Interviewer: This site on bacterial small ribosomal subunit protein uS17 poses a mixed chemical problem: its strands display greasy side chains right beside charged and polar ones, and a nanobody has to accommodate them all.

The target sequence is: MGKKELVGVVVSTYMKTAVVKVERITHHPLYLKQMKTFTKYYAHDENNQAKVGDVVKIRQTRPLSKLKRWRIVEILGGGE

The starting nanobody is: EVQLVESGGGLVQPGGSLTLSCAASGNGVRLYYMAWYRQAPGKKRELVAGIDPLGSADLMDSVKGRFTISRDNAKNSVYLQMNSLRAEDTAVYYCAARRIGADEYPYWGQGTLVTVSS

Co-folded model of the target and the binder:
């Protein structure tokens, strides 16, 4: 088992980096409604291809910096 | 732009099993979070299970251990395997779809009835 992969939405970008929000849906038994939690991941984007709103697949990698432990492996589509 | 069609509902005895299918069509369906909701007579529609584009599943506690959800992106289909069915599982089951990150489901199927009764 090598690398973990996640899907999320790009919420911001800067040079060679996309901030990706990955959602998890949990359901509180007493509320009987969906509850979203999310985690922000800093993903490397070597060619600056990601745009805010894109749905991306990210893959775990060795640390490229303090926060960058992921990279974009696929842009799955825009968030329009 | 996305159309969803459910199938597989029917009458089953308590303890029995059914597999529901949701056939999806439209551009970009592989990008969507897909969900099963159900609505019993006189009750609010409730989430049962969901699945993201990578196949990561979310199941309500009330169905964990009894239901599983899977998807086949090559066929644009989502499946709900229902085992150990109980009378309280009786409902119309709906397939729904939204983009990842969206708050609301814009696309719904017409529903398939599941009746659990002796």
């Amino acid at each position: 088992m090598g690398k973990k992969e996640l899907v999320g939405v790009v919420v911001s970008t800067y040079m060679k980096t996309a901030v990706v929000k990955v959602e998890r849906i949990t359901h509180h038994p007493l509320y009987l409604k969906q509850m979203k939690t999310f985690t922000k991941y800093y993903a490397h984007d070597e060619n600056n291809q990601a745009k805010v709103g894109d749905v991306v697949k990210i893959r775990q990698t060795r640390p490229l910096s303090k926060l960058k432990r992921w990279r974009i492996v696929e842009i799955l589509g825009g968030g329009e | 732009e996305v159309q969803l069609v459910e199938s597989g509902g029917g009458l089953v005895q308590p303890g029995g099993s059914l597999t529901l299918s949701c056939a999806a069509s439209g551009n970009g369906v592989r990008l969507y979070y897909m969900a099963w909701y159900r609505q019993a007579p006189g009750k609010k529609r409730e989430l049962v299970a969901g699945i993201d584009p990578l196949g990561s599943a979310d199941l309500m506690d009330s169905v964990k251990g009894r239901f599983t959800i899977s998807r086949d992106n090559a066929k644009n289909s989502v499946y709900l395997q229902m085992n150990s069915l109980r009378a309280e599982d009786t409902a119309v089951y709906y397939c729904a779809a939204r983009r990842i990150g969206a708050d609301e489901y814009p696309y719904w199927g017409q529903g398939t009835l599941v009746t659990v009764s002796s």

Designer: All structures and binding outcomes here are computed rather than measured. Numbering runs sequentially along each chain, without an antibody scheme, and each candidate is built on and compared with the best design so far.

Interviewer: Would R to D at position 30, with R to S at position 98, make a stronger or weaker candidate?

Designer: Weaker, the prediction suggests. R30 in CDR1 forms a salt bridge with target E74, as R98 in CDR3 does with target E23. The candidate has no reliable pose. Removing positive partners for those acids is a plausible cause, though the changes aren't separated.

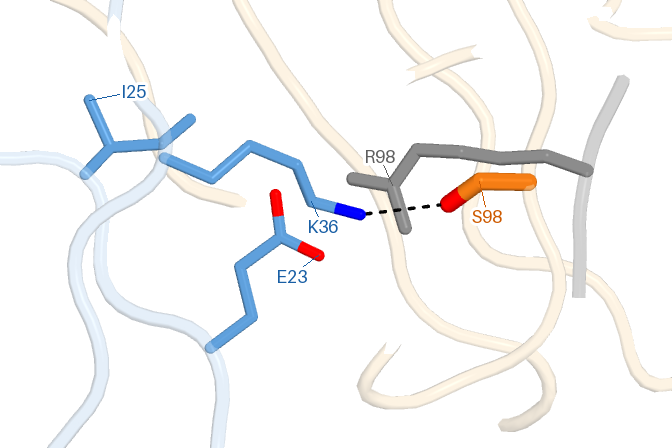
R to S at position 98 is shown near target E23, I25 and K36, with the old side chain gray, the new one orange and target residues blue. Throughout, dashed lines are the polar contacts of just the one model drawn; the text goes by what most predictions agree on, which may be fewer bonds.

Interviewer: With R to Y at position 98 and G to W at position 101, would binding remain the same?

Designer: No, predicted binding falls sharply. Tyrosine cannot replace the salt bridge to target E23, and tryptophan adds bulk where glycine only grazes target V9 and E23. Either might hurt, but the new contacts are too uncertain to read.

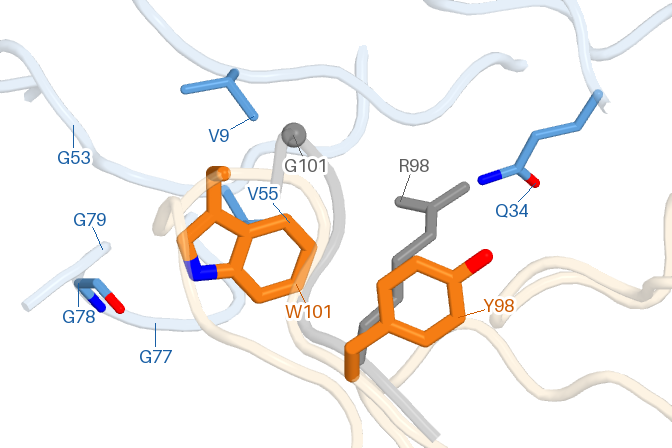
R to Y at position 98 and G to W at position 101 are overlaid on the earlier pose, with target residues including V9, Q34 and V55.

Interviewer: Would D to E at position 58 strengthen the grip?

Designer: No, modelled binding stays roughly level, so aspartate remains. This CDR2 residue rests against target I25, while the longer glutamate only brushes target R24 and I25. Binder R99 also loses its hydrogen bond to the target's G78 backbone, apparently at little cost.

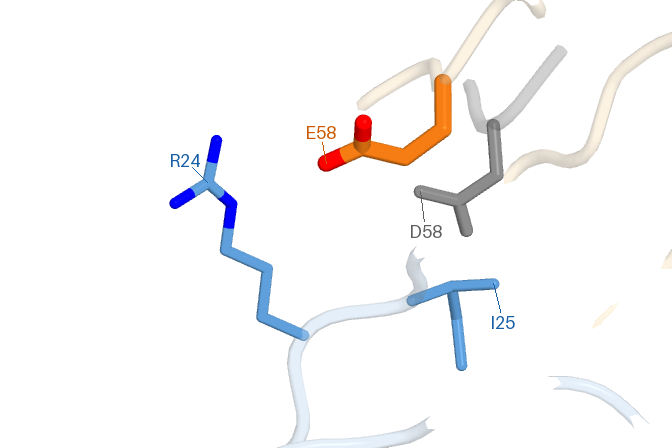
D to E at position 58 is shown with target R24 and I25.

Interviewer: Is it true that L to K at position 54 would leave binding unaffected?

Designer: No, binding is predicted to drop. This CDR2 leucine lies across target E5, L6 and V7, and with lysine no dependable pose emerges. A charged tip probably suits that packing poorly, even with an acid nearby.

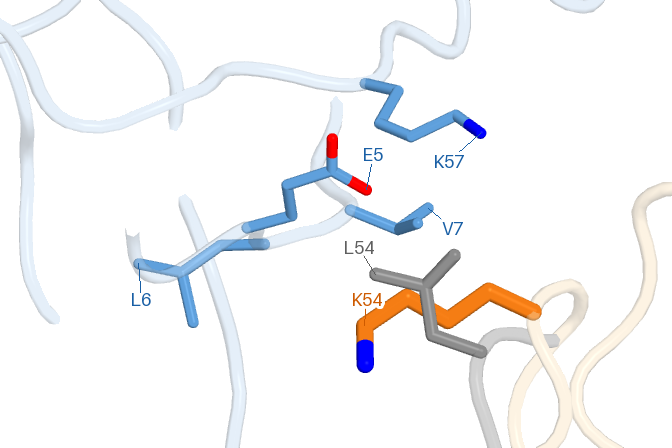
L to K at position 54 is shown with target E5, L6, V7 and K57.

Interviewer: Frankly, is L to S at position 31 good or bad news?

Designer: Very good: predicted binding rises greatly, making this the best design so far. In CDR1, leucine touches target L76, whereas serine fits against both V55 and L76. Binder Y33 gains a hydrogen bond to target Q34, and binder D58 gains bonds to target H27 and Q34. The smaller residue may let neighboring loops settle into place.

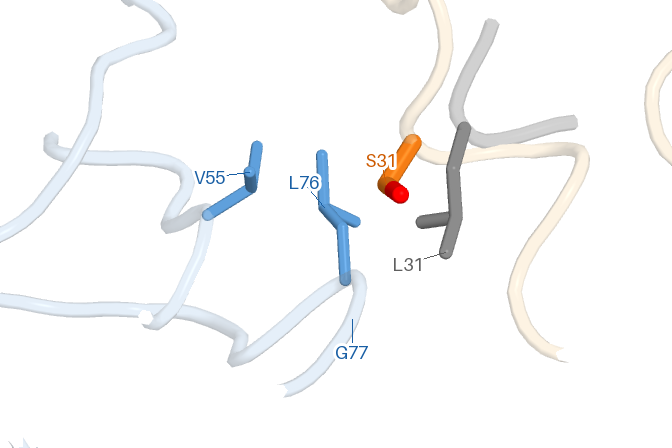
L to S at position 31 is shown with target V55, L76 and G77.

Interviewer: Can you tell me whether S to Y at position 31 damages the interface?

Designer: Yes, predicted binding suffers badly. Tyrosine keeps target L76 but loses V55, the pose shifts, and the new hydrogen bonds from binder Y33 and D58 disappear. Both side chains carry a hydroxyl, so size is the likely problem.

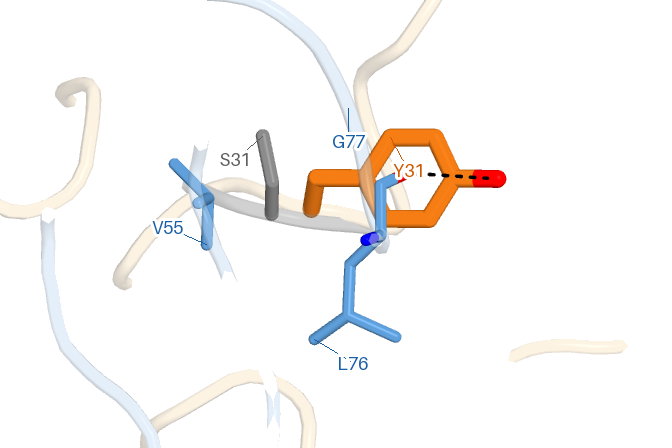
S to Y at position 31 is shown with target V55, L76 and G77.

Interviewer: Would G to L at position 101 make a stronger or weaker candidate?

Designer: Stronger, by prediction, and it carries forward. Leucine preserves glycine's backbone hydrogen bond to target E23 and adds packing against target V9, K21 and F38. It probably helps by covering nonpolar surface, which can include a lysine's hydrocarbon stem. Binder D52 also gains contact with target V7, and binder I100 with target V9.

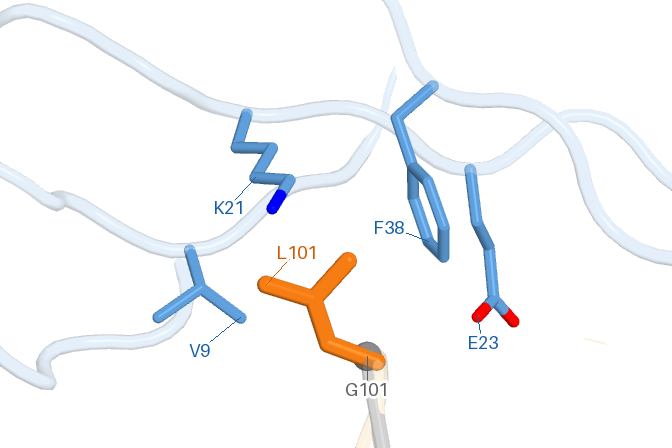
G to L at position 101 is shown with target V9, K21, E23 and F38.

Interviewer: If D to E at position 103 were the only difference, would binding remain the same?

Designer: Yes, it is expected to stay about the same. Either acid at this CDR3 position merely skims target K36, so the extra length seems to offer nothing. Aspartate stays.

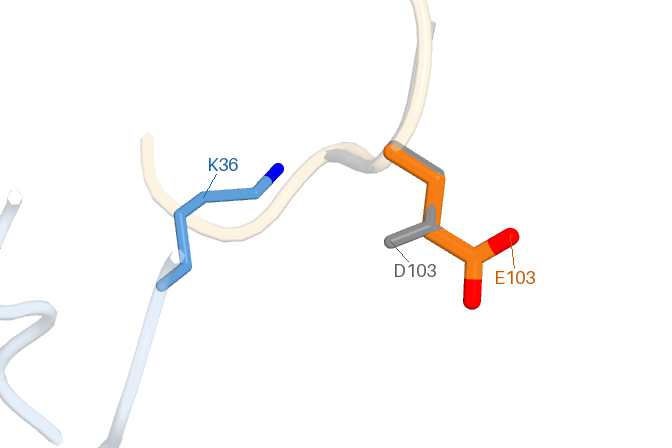
D to E at position 103 is shown with target K36.

Interviewer: Would L to R at position 54, with I to E at position 100, strengthen the grip?

Designer: No, the modelled grip weakens greatly. Binder L54 covers target E5, L6, V7 and K57, while binder I100 meets target V9 and E23. The candidate cannot be placed with confidence. Both changes put charge where hydrocarbon sits, and arginine might repel target K57, or glutamate target E23.

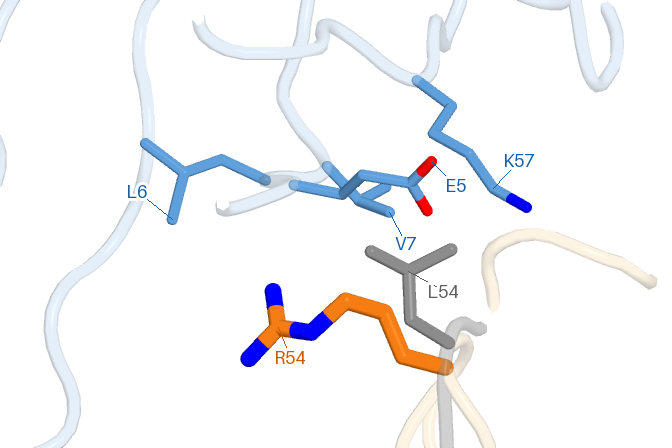
L to R at position 54 is shown with target E5, L6, V7 and K57.

Interviewer: Would S to V at position 31, with P to I at position 53, leave binding unaffected?

Designer: No, computed binding drops steeply. Valine retains target V55 but loses L76, while isoleucine touches target V7 as proline does. Binder R99 gains target E80, but binder D52 leaves target V7, and binder D58 loses target I25 and Q34. The loss of serine's small polar group or proline's rigidity could be responsible.

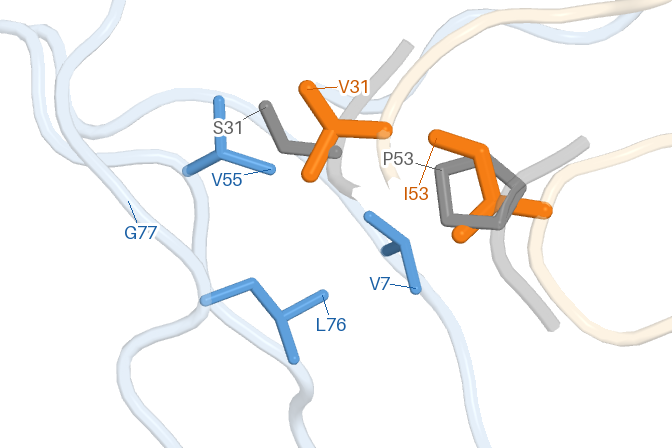
S to V at position 31 and P to I at position 53 are shown with target V7, V55, L76 and G77.

Interviewer: Is R to Y at position 98, on its own, good or bad news?

Designer: Bad: predicted binding suffers heavily. Arginine pairs with target E23 despite the like charge of target K36 nearby, and tyrosine yields no trustworthy pose. Every candidate lacking this arginine fares worse, suggesting that the salt bridge outweighs the repulsion.

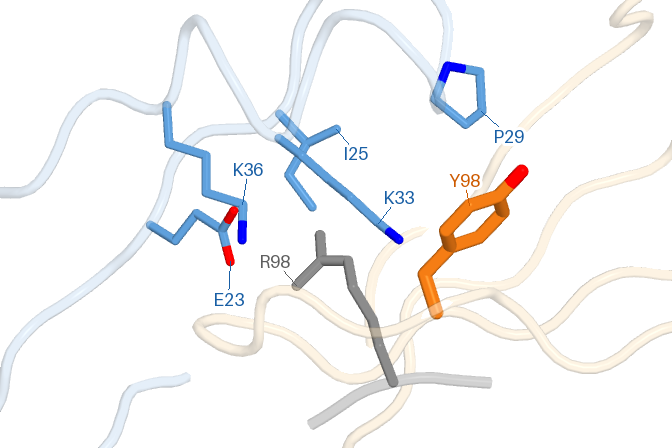
R to Y at position 98 is shown with target residues including E23, I25 and K36.

Interviewer: Can you say whether Y to D at position 33 damages the interface?

Designer: Yes, severely, in the prediction. This CDR1 tyrosine hydrogen-bonds to target Q34, and with aspartate the binding arrangement becomes uncertain. A short acid probably cannot supply the ring's reach or surface.

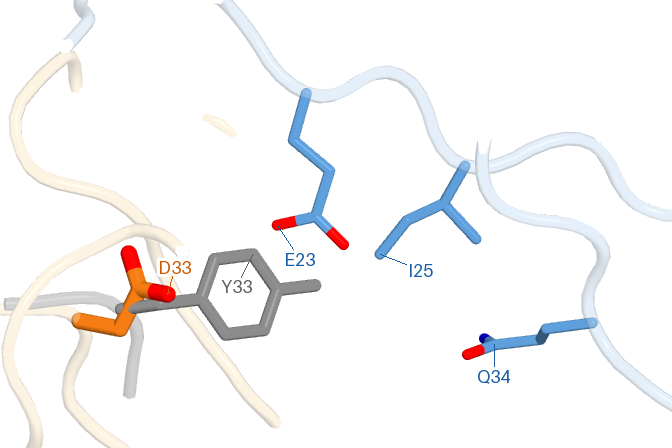
Y to D at position 33 is shown with target E23, I25 and Q34.

Interviewer: Would Y to I at position 33, with L to Y at position 59, be stronger or weaker?

Designer: Weaker, as modelled. Isoleucine leans on target I25 but cannot hydrogen-bond to target Q34, and either residue at binder position 59 hardly reaches target H27. Some packing appears elsewhere, but binder S31 loses target L76, binder M60 loses target H27, and binder D58 loses its bond to target Q34.

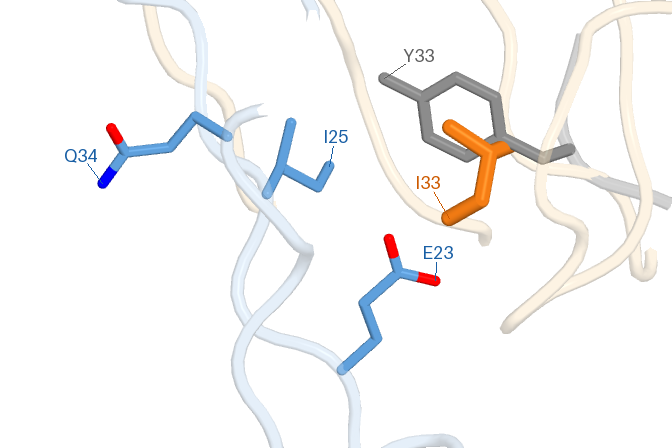
Y to I at position 33 is shown with target E23, I25 and Q34.

Interviewer: With only Y to S at position 33, would binding remain the same?

Designer: No, a large decrease is predicted. Serine gives up the bond to target Q34 and just grazes target E23. Binder D52 loses target V7, and binder D58 loses target I25 and Q34. A hydroxyl seems insufficient without the ring that positions it.

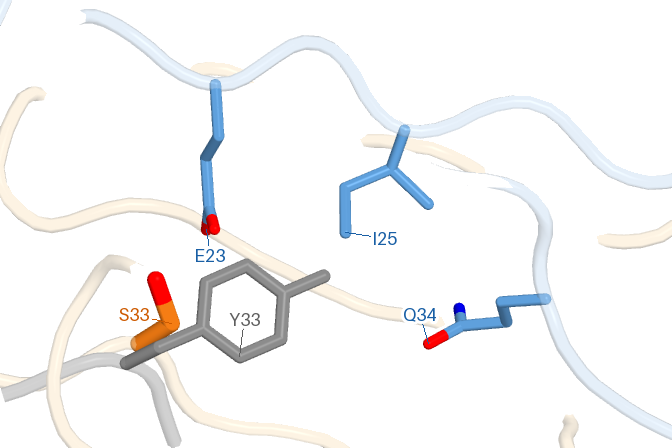
Y to S at position 33 is shown with target E23, I25 and Q34.

Interviewer: Would S to T at position 31, with I to L at position 100, strengthen the grip?

Designer: Yes, predicted binding strengthens, and both changes carry forward. Threonine stays small and polar and keeps target V55 and L76. In CDR3, leucine contacts target V7 and V9, where isoleucine meets V9 and E23. That looks like a better hydrophobic match, but neither change can take the credit alone.

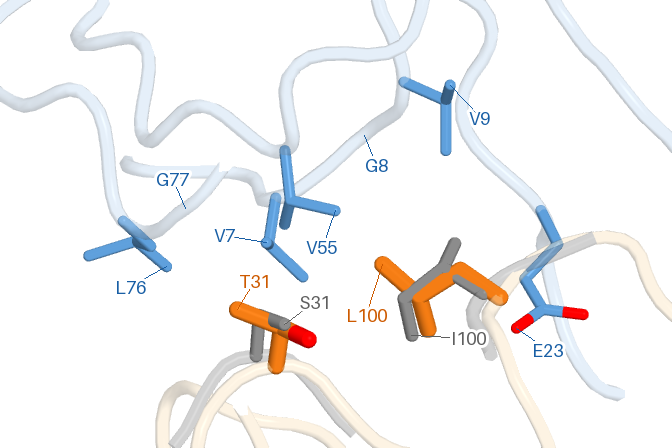
S to T at position 31 and I to L at position 100 are shown with target residues including V7, V9, V55 and L76.

Interviewer: Is it true that L to Y at position 100 would leave binding unaffected?

Designer: No, computed binding drops. Tyrosine keeps target V7 and V9, adds G8 and E23, and hydrogen-bonds to the target backbone at V7 and E23. These richer contacts don't explain the decline.

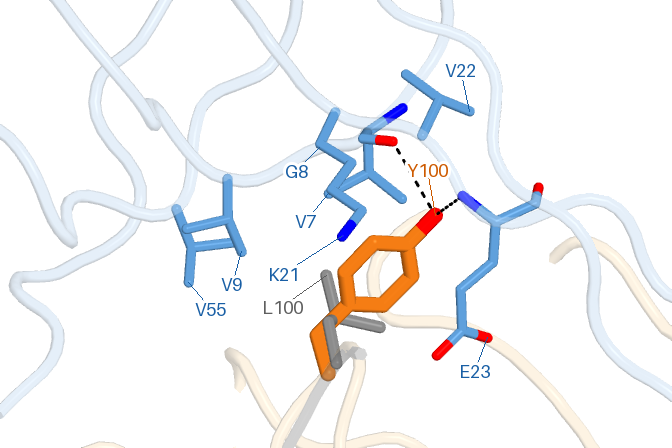
L to Y at position 100 is shown with target residues including V7, G8, V9 and E23.

Interviewer: Plainly, is G to T at position 50 good or bad news?

Designer: Bad: binding is expected to suffer. This CDR2 glycine has no consistent target contact, whereas threonine touches and hydrogen-bonds to target Q34. Binder Y33 loses its own bond to that glutamine. The exchange may be unfavorable, even though Y33 gains packing with target E23 and binder R99 gains a salt bridge to target E80.

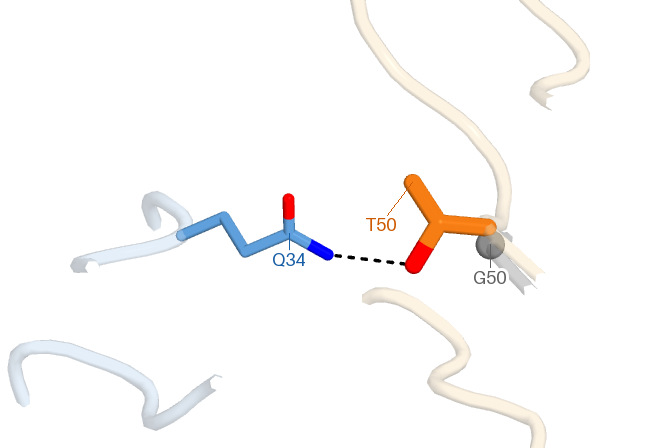
G to T at position 50 is shown with target Q34.

Interviewer: Does Y to I at position 33, with L to Y at position 59, damage the interface now that the binder carries T31 and L100?

Designer: Yes, the predicted loss is large. Binder Y33 lies against target I25 and bonds to Q34, while isoleucine scarcely reaches that glutamine. Position 59 still only brushes target H27. Despite new contacts elsewhere, binder D58 loses its bonds to target H27 and Q34, and binder L100 loses target V7. The cost of these changes seems to depend on their surroundings.

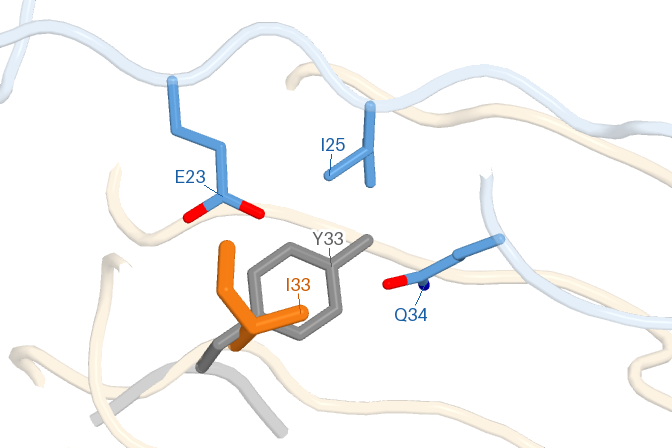
Y to I at position 33 is shown with target E23, I25 and Q34.

Interviewer: Would P to V at position 53, with D to Q at position 58, be stronger or weaker?

Designer: Weaker, the prediction suggests. Valine keeps proline's contact with target V7. Glutamine retains packing against target I25 and H27 but lacks aspartate's hydrogen bonds to target H27 and Q34. Binder D52 and L100 also lose target V7, and binder L54 loses target K57. The missing bonds or a looser CDR2 could explain it.

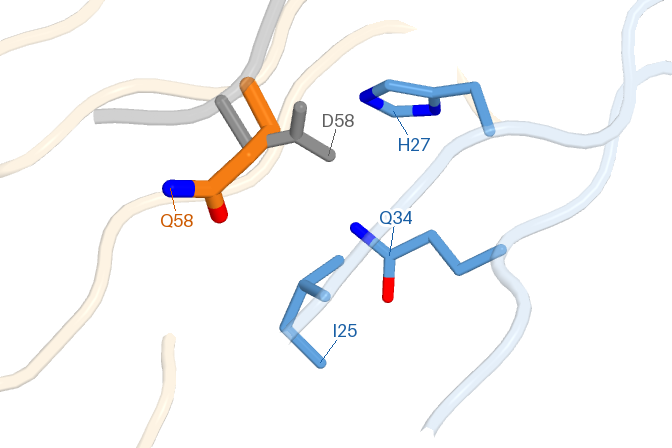
D to Q at position 58 is shown with target I25, H27 and Q34.

Interviewer: Which design comes out best overall?

Designer: The one carrying T31, L100 and L101. Its predicted binding is far better than the start's, and its interface is modelled with confidence.

Its sequence is: EVQLVESGGGLVQPGGSLTLSCAASGNGVRTYYMAWYRQAPGKKRELVAGIDPLGSADLMDSVKGRFTISRDNAKNSVYLQMNSLRAEDTAVYYCAARRLLADEYPYWGQGTLVTVSS

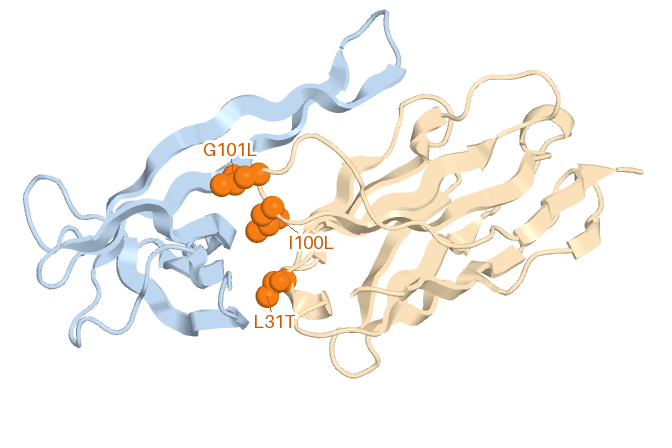
The whole final complex is shown with the target pale blue, the binder pale orange and side chains that differ from the start as orange spheres.

Interviewer: What does this target want from a binder?

Designer: The predictions favor aliphatic side chains over its strands: binder L54 along target E5 to V7, binder L100 over target V7 and V9, and binder L101 against target V9, K21 and F38. At binder position 31, they favor small, polar serine or threonine beside target V55 and L76.

They also favor well-placed polar partners: binder R98 for target E23, binder Y33 for target Q34 and, with less direct support, binder D58 for target H27 and Q34 and binder R30 for target E74.

In the binder, they argue against bulk at 31, positive charge at 54, tyrosine at 100, threonine at 50 and replacing Y33 or R98. An added contact does not by itself improve predicted binding, so check what it displaces.